# Side-chain swaps in a minibinder against a Staphylothermus GIY-YIG nuclease family protein

Target sequence: MSKYDIPKSKGYYVLFINVGKACRITTRSGKKFNIKPGIYVYLGSAFGRGGLYSRIMRHLRKRKKLFWHIDYLLTCKQVEIIEYLTIECSKNKCIDYESFISRTLTNMFEPIKGFGCSDKPKDTSHLFYCGRSMHRCKSLIEKILANTNSKL

Starting binder, 66 residues: MVKVEVKDNKLTLTIKDPDLQDIKITYFISGNLEEIKSFLSAFLEQFKKDGKEDLAKQLEEKIKKL

The predicted pose of the binder on its target:
Amino acid sequence: MSKYDIPKSKGYYVLFINVGKACRITTRSGKKFNIKPGIYVYLGSAFGRGGLYSRIMRHLRKRKKLFWHIDYLLTCKQVEIIEYLTIECSKNKCIDYESFISRTLTNMFEPIKGFGCSDKPKDTSHLFYCGRSMHRCKSLIEKILANTNSKL
Amino acid sequence: MVKVEVKDNKLTLTIKDPDLQDIKITYFISGNLEEIKSFLSAFLEQFKKDGKEDLAKQLEEKIKKL
Repeated sequence: MSKYDIPKSKGYYVLFINVGKACRITTRSGKKFNIKPGIYVYLGSAFGRGGLYSRIMRHLRKRKKLFWHIDYLLTCKQVEIIEYLTIECSKNKCIDYESFISRTLTNMFEPIKGFGCSDKPKDTSHLFYCGRSMHRCKSLIEKILANTNSKL
Repeated sequence: MVKVEVKDNKLTLTIKDPDLQDIKITYFISGNLEEIKSFLSAFLEQFKKDGKEDLAKQLEEKIKKL
């Protein structure tokens, strides 16, 4: 039985990902990403059928078809989702919130340019490198999340 | 509205700020009790700083029960 009650509604989510070993990604379209070890933050959306629950559970599965850029990263060796959050909203109600989080993360962390944002031409990336220290990265992310929640 | 659930070294924090219509944010955080209280205190400090007194009061009451 799951100890988490992930919402089944639609919205956005943020994944906190530990990369234990360097991973080189070549997507089906031919894009290449070199992912160094460390802690990463990924911003995603779940407005399709199944909502947040289905999407997050898909990311937690070890075996899946590779479709999104994030699928390639999550199937690398020694890559795991550590923590996450959900933002329940309709797309029209929270589009500004997604853009605000993306810009905030871009100003605070190293963006992996072009990752996961082909449908958002104003965004530099939806994947961000924080650093190698789990403790430091969690502390920074906690402060950003508390500040972001209050600023909208 | 602030909801806090702590079980088995996992925090589920749900916040629905009335100023953010139709937006509800849920955080799924792992940690011992000290780490969880530190995480919640960051939100409490920010709510107080931003004048969000009802959310701060709710969160403070939830923290006292931990």

The site took in a target strand running through Tyr84 and Glu88, a helix carrying Lys138, Glu142 and Ser150, and loops around Asp5 and Lys93. The binder's third strand paired with the target strand through backbone hydrogen bonds, while its first helix lay against the target helix.

All structures and outcomes here were computed, with designs assessed at the modelled interface, and none was measured. Each variant was built on and compared with the incumbent, the best design so far.

## 1. Binder positions 22 and 43

Glutamate in place of Asp22, with methionine in place of Phe43, was predicted to be highly detrimental to binding. Asp22 had rested against target Lys93, and the helical Phe43 against target Ala146. The variant could not be placed reliably on the target, so neither swap could be singled out. The starting design remained the incumbent.

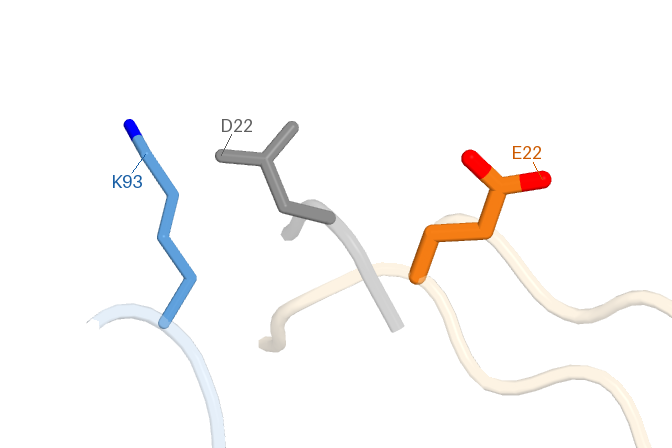
Glutamate in place of Asp22 near target Lys93, with the old side chain gray, the new one orange and target residues blue. These views use one predicted model apiece and draw its polar contacts as dashes; a bond that most other predictions lack is treated as absent in the text.

## 2. Binder positions 28 and 50

For leucine in place of Phe28 and glutamine in place of Asp50, the computed outcome was a large loss. Phe28, on the pairing strand, had covered target Asp5, Ile6 and Tyr84, while Asp50 had hydrogen-bonded to target Ser150. Leucine may have been too small to replace the ring, but no dependable complex emerged to check this. Both swaps were dropped.

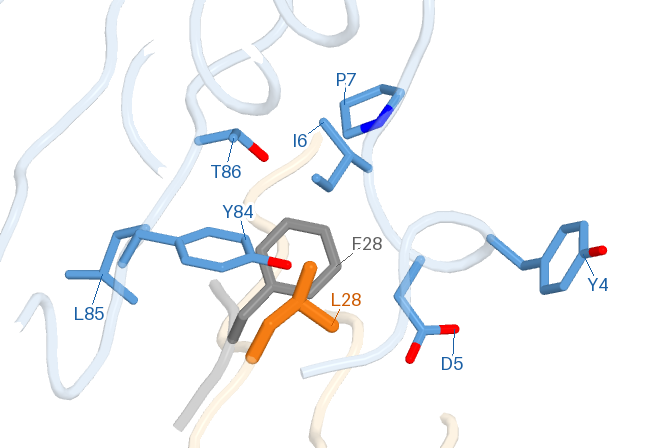
Leucine in place of Phe28, beside target Asp5, Ile6, Pro7 and Tyr84.

## 3. Binder position 20

Introduced alone, lysine in place of Leu20 was a predicted improvement for binding. This loop residue kept its contact with target Leu152 and added a hydrogen bond to the backbone of target Ser150. Lysine's long chain probably allowed it to pack while its amine reached the backbone. The variant became the incumbent.

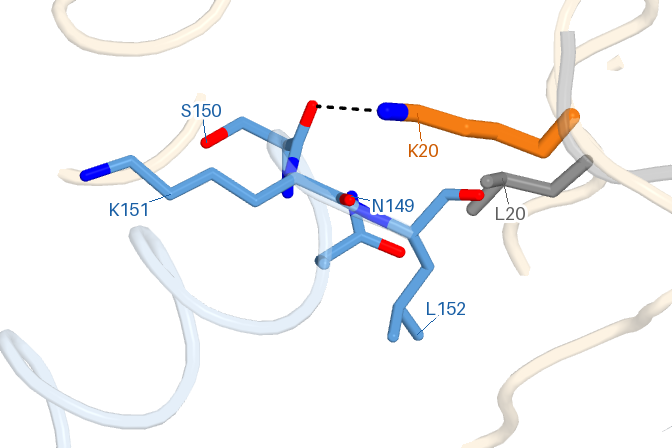
Lysine in place of Leu20, beside target Ser150 and Leu152.

## 4. Binder positions 27 and 39

Introducing serine in place of Tyr27 and tryptophan in place of Phe39 lowered predicted binding. Tyr27 had packed against target Leu85 and Leu145, whereas serine only grazed the target strand. Tryptophan kept the contact with target Glu142 and reached Leu85, but apparently could not replace the missing tyrosine ring. Neither swap was kept.

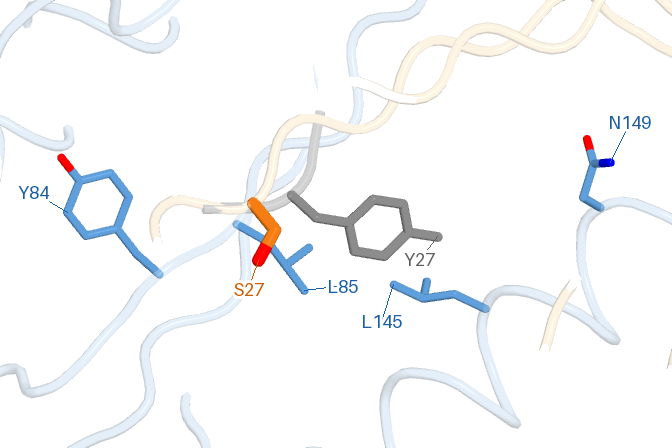
Serine in place of Tyr27, beside target Tyr84, Leu85 and Leu145.

## 5. Binder positions 5, 21 and 27

Judged against the incumbent, serine in place of Glu5, leucine in place of Gln21 and glutamate in place of Tyr27 conferred greatly diminished binding in the model. Position 5 stayed clear of the target, and Leu21 gained packing against target Lys93 and Cys94. Glu27 formed a salt bridge with target Lys138, but lost target Leu145 and sat near the acidic target residues Glu83 and Glu142. Repulsion and lost packing plausibly outweighed the gains. The incumbent stood.

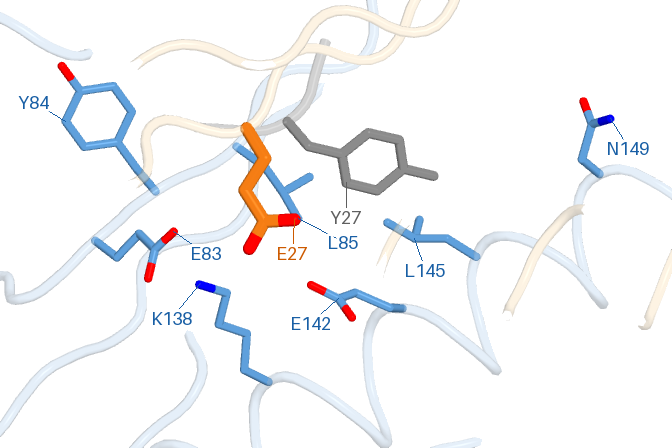
Glutamate in place of Tyr27, among target Glu83, Leu85, Lys138 and Glu142.

## 6. Binder positions 28 and 46

Leucine in place of Phe28, now with aspartate in place of Gln46, was expected to weaken binding severely. Gln46 had lain against target Ala146, and the variant had no trustworthy placement in which to read new contacts. Both Leu28 variants had ended this way, casting suspicion on the lost ring, though each carried a second swap. This one was also discarded.

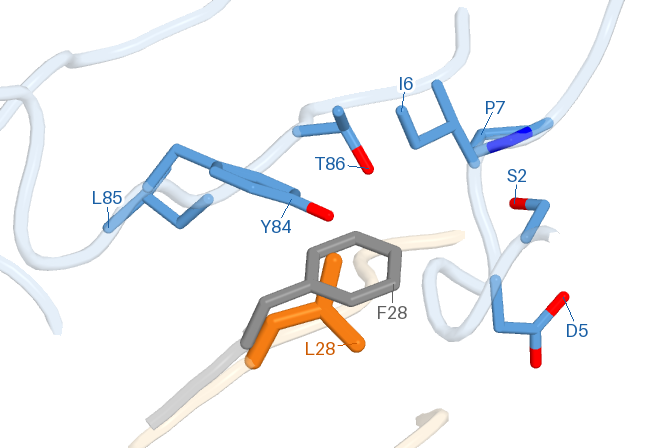
Leucine in place of Phe28, near target Ser2, Asp5, Ile6 and Tyr84.

## 7. Binder positions 10, 29 and 39

Arginine in place of Lys10, threonine in place of Ile29 and methionine in place of Phe39 were together predicted to be beneficial. On the second strand, Lys10 had touched target Ser2, whereas arginine formed a salt bridge with target Asp5. Ile29 had merely packed against target Glu83, but threonine hydrogen-bonded to both Glu83 and target Lys138. Met39 preserved the contact with target Glu142. Better polar pairing was a reasonable explanation, though no swap could be credited alone. All three were carried forward.

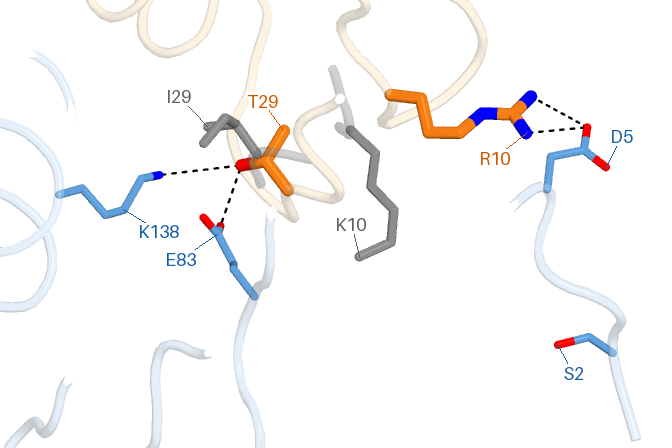
Threonine in place of Ile29 and arginine in place of Lys10, with target Asp5, Glu83 and Lys138.

## 8. Binder positions 24 and 30

With asparagine in place of Lys24 and tyrosine in place of Ser30, the modelled outcome was a steep loss. Asn24 maintained the strand pairing with target Glu88. Ser30 had hydrogen-bonded to target Glu83 through both backbone and side chain, while tyrosine made only a backbone bond to target Lys138. Binder Arg10 also lost its salt bridge. The ring may have been too bulky for this loop, and the pair was set aside.

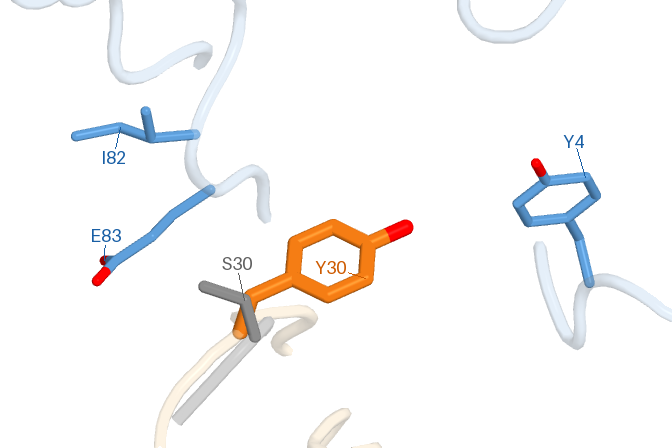
Tyrosine in place of Ser30, beside target Tyr4, Ile82 and Glu83.

## 9. Binder positions 10, 28 and 46

Introduced together, histidine in place of Arg10, alanine in place of Phe28 and glutamate in place of Gln46 were a predicted setback. Histidine reduced the salt bridge with target Asp5 to a hydrogen bond, and Glu46 bonded to target Asn147 instead of Ser150. Alanine still paired with target Tyr84 but gave up target Asp5, Ile6 and Pro7. The ring thus seemed useful for packing, yet dispensable for strand pairing. None was retained.

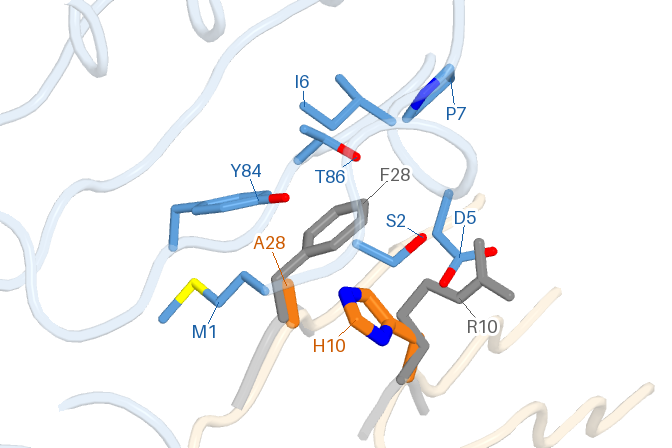
Alanine in place of Phe28 and histidine in place of Arg10, with target Asp5, Ile6, Pro7 and Tyr84.

## 10. Binder positions 20, 22 and 39

Introducing aspartate in place of Lys20, asparagine in place of Asp22 and aspartate in place of Met39 sharply lowered computed binding. The binder shifted on the target. Asp20 left target Ser150 and Leu152 for a salt bridge with target Lys93, and Asn22 only brushed target Ser90. Asp39 traded packing on target Glu142 for a salt bridge with target Lys138, close to the like-charged Glu83. The new ion pairs apparently did not repay the lost contacts, and the incumbent stayed.

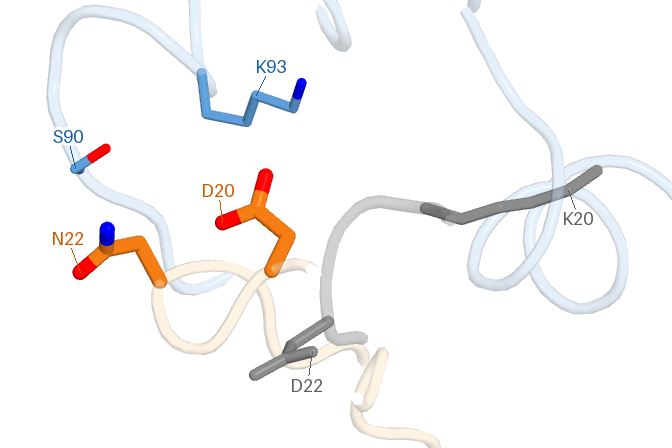
Aspartate in place of Lys20 and asparagine in place of Asp22 near target Ser90 and Lys93, with the old binder overlaid on the new pose.

## 11. Binder positions 20, 21 and 27

Against the incumbent, phenylalanine in place of Lys20, glutamate in place of Gln21 and methionine in place of Tyr27 conferred much weaker predicted binding. Phe20 could not supply the hydrogen bond to target Ser150, and Glu21 moved from target Cys94 to Lys93. Met27 touched target Leu85 and Glu142 as tyrosine had, but its neighbour Phe28 lost target Asp5 and Ile6. The cost may have been spread across these changes. The swaps were abandoned.

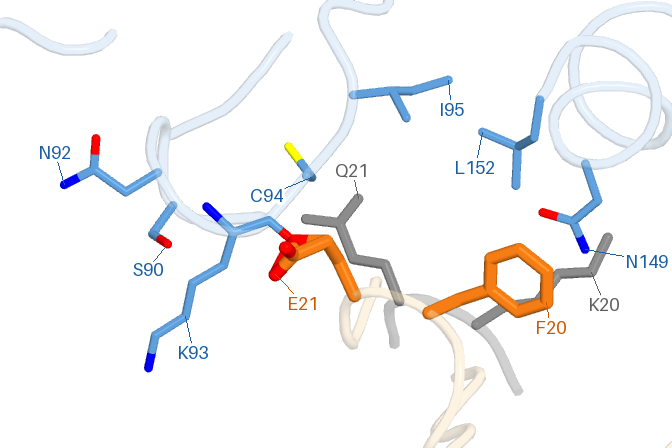
Glutamate in place of Gln21 and phenylalanine in place of Lys20, with target Lys93, Cys94, Asn149 and Leu152.

## 12. Binder positions 23 and 35

Leucine in place of Ile23, with aspartate in place of Glu35, was expected to strengthen binding. On the pairing strand, Leu23 kept target Tyr97 and exchanged target Ile87 for Asn149. Asp35 preserved the salt bridge with target Lys138, although it sat close to target Glu83. Binder Lys24 gained a salt bridge with target Glu88, which may have helped, but the contacts offered no clear cause. This became the incumbent.

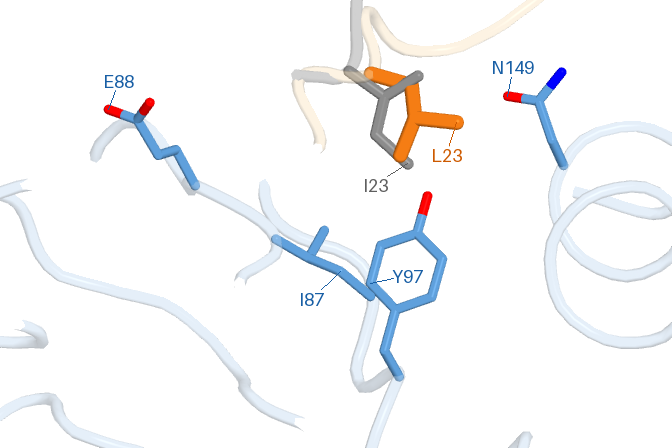
Leucine in place of Ile23, among target Ile87, Tyr97 and Asn149.

## 13. Binder positions 20 and 39

Leucine in place of Lys20 and phenylalanine in place of Met39, both starting residues, were predicted to be roughly neutral. Leu20 lost the hydrogen bond to target Ser150 but packed against it and Asn149. Phe39 covered target Glu142 and Leu145 as methionine had. Lysine's earlier advantage may have depended on context, or been offset here by binder Gln21's new backbone bond to target Asn149. The incumbent was kept.

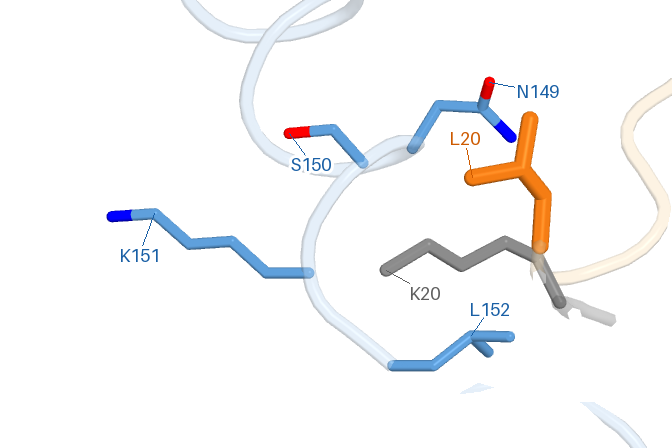
Leucine in place of Lys20, beside target Asn149 and Ser150.

## 14. Binder positions 25 and 43

For phenylalanine in place of Ile25 and leucine in place of Phe43, the predicted outcome was a loss. Ile25 had touched the target only lightly, whereas phenylalanine packed against target Leu85, Ile141 and Leu145. However, Leu43 lost target Ala146, and binder Lys20 lost its bond to target Ser150. Moving bulk from helix to strand may have disturbed the fit. Neither swap was adopted.

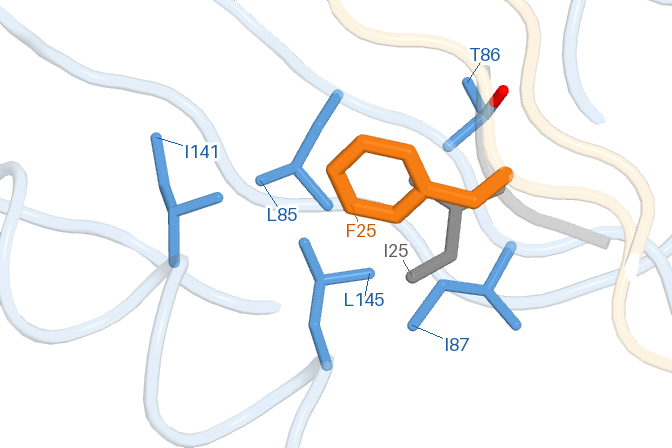
Phenylalanine in place of Ile25, against target Leu85, Ile141 and Leu145.

## 15. Binder position 30

Introduced alone, threonine in place of Ser30 was a neutral change for modelled binding. It reproduced serine's packing and hydrogen bonds with target Glu83, suggesting that either small hydroxyl side chain would serve. Ser30 stayed.

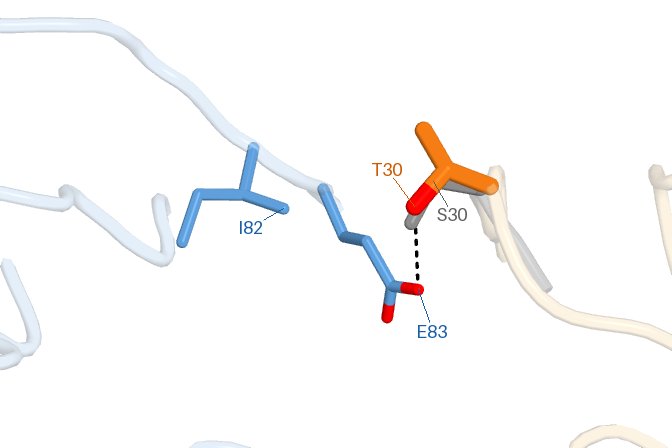
Threonine in place of Ser30, beside target Ile82 and Glu83.

## 16. Binder positions 30 and 65

Introducing threonine in place of Ser30 with alanine in place of Lys65 left predicted binding about the same. Thr30 again bonded to target Glu83 and also touched target Met1. Position 65, on the second helix, made no lasting target contact with either side chain. The incumbent was unchanged.

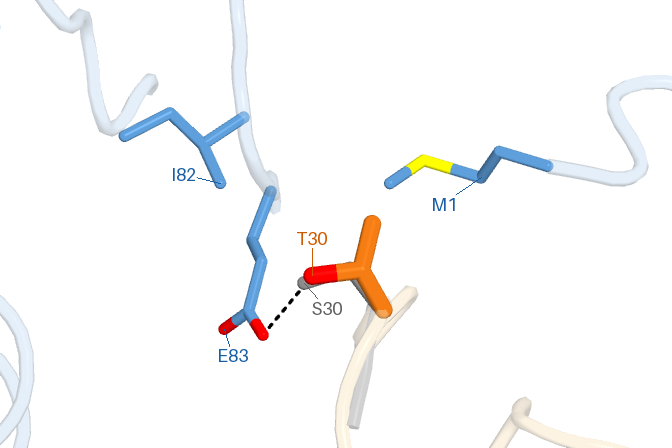
Threonine in place of Ser30, with target Met1, Ile82 and Glu83.

## What the predictions favored

The best design was variant 12, carrying Arg10, Lys20, Leu23, Thr29, Asp35 and Met39. It had a confidently modelled interface and far better predicted binding than the start.

Final binder: MVKVEVKDNRLTLTIKDPDKQDLKITYFTSGNLEDIKSMLSAFLEQFKKDGKEDLAKQLEEKIKKL

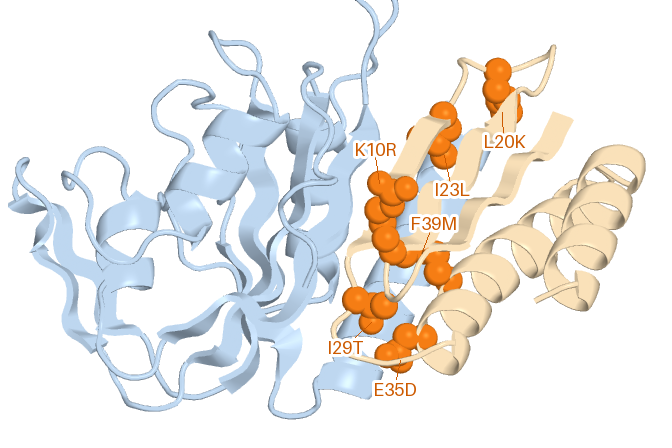
The whole final complex, with the target pale blue, the binder pale orange and side chains changed from the start as orange spheres.

The predictions favored a strand whose backbone paired binder positions 24, 26 and 28 with target Glu88, Thr86 and Tyr84. They favored aromatic packing around it: Tyr27 on target Leu85, Phe28 on target Ile6 and Pro7, and Phe43 on target Leu145 and Ala146. Every variant replacing one of these rings fared worse, though always alongside other swaps. Position 39 accepted methionine or phenylalanine, and the best design had leucine at 23 against target Tyr97.

At the edges, the models favored small hydroxyl side chains at 29 and 30 for target Glu83, basic ones at 10 and 24 for target Asp5 and Glu88, and an acid at 35 for target Lys138. Binder Lys20, Gln46 and Asp50 hydrogen-bonded to target Ser150, although leucine at 20 was tolerated in one later combination.

The changes to avoid, on these predictions, were loss of the rings, bulk at 30, and acids at 27 or 39, where reaching target Lys138 also meant approaching target Glu83 and giving up packing.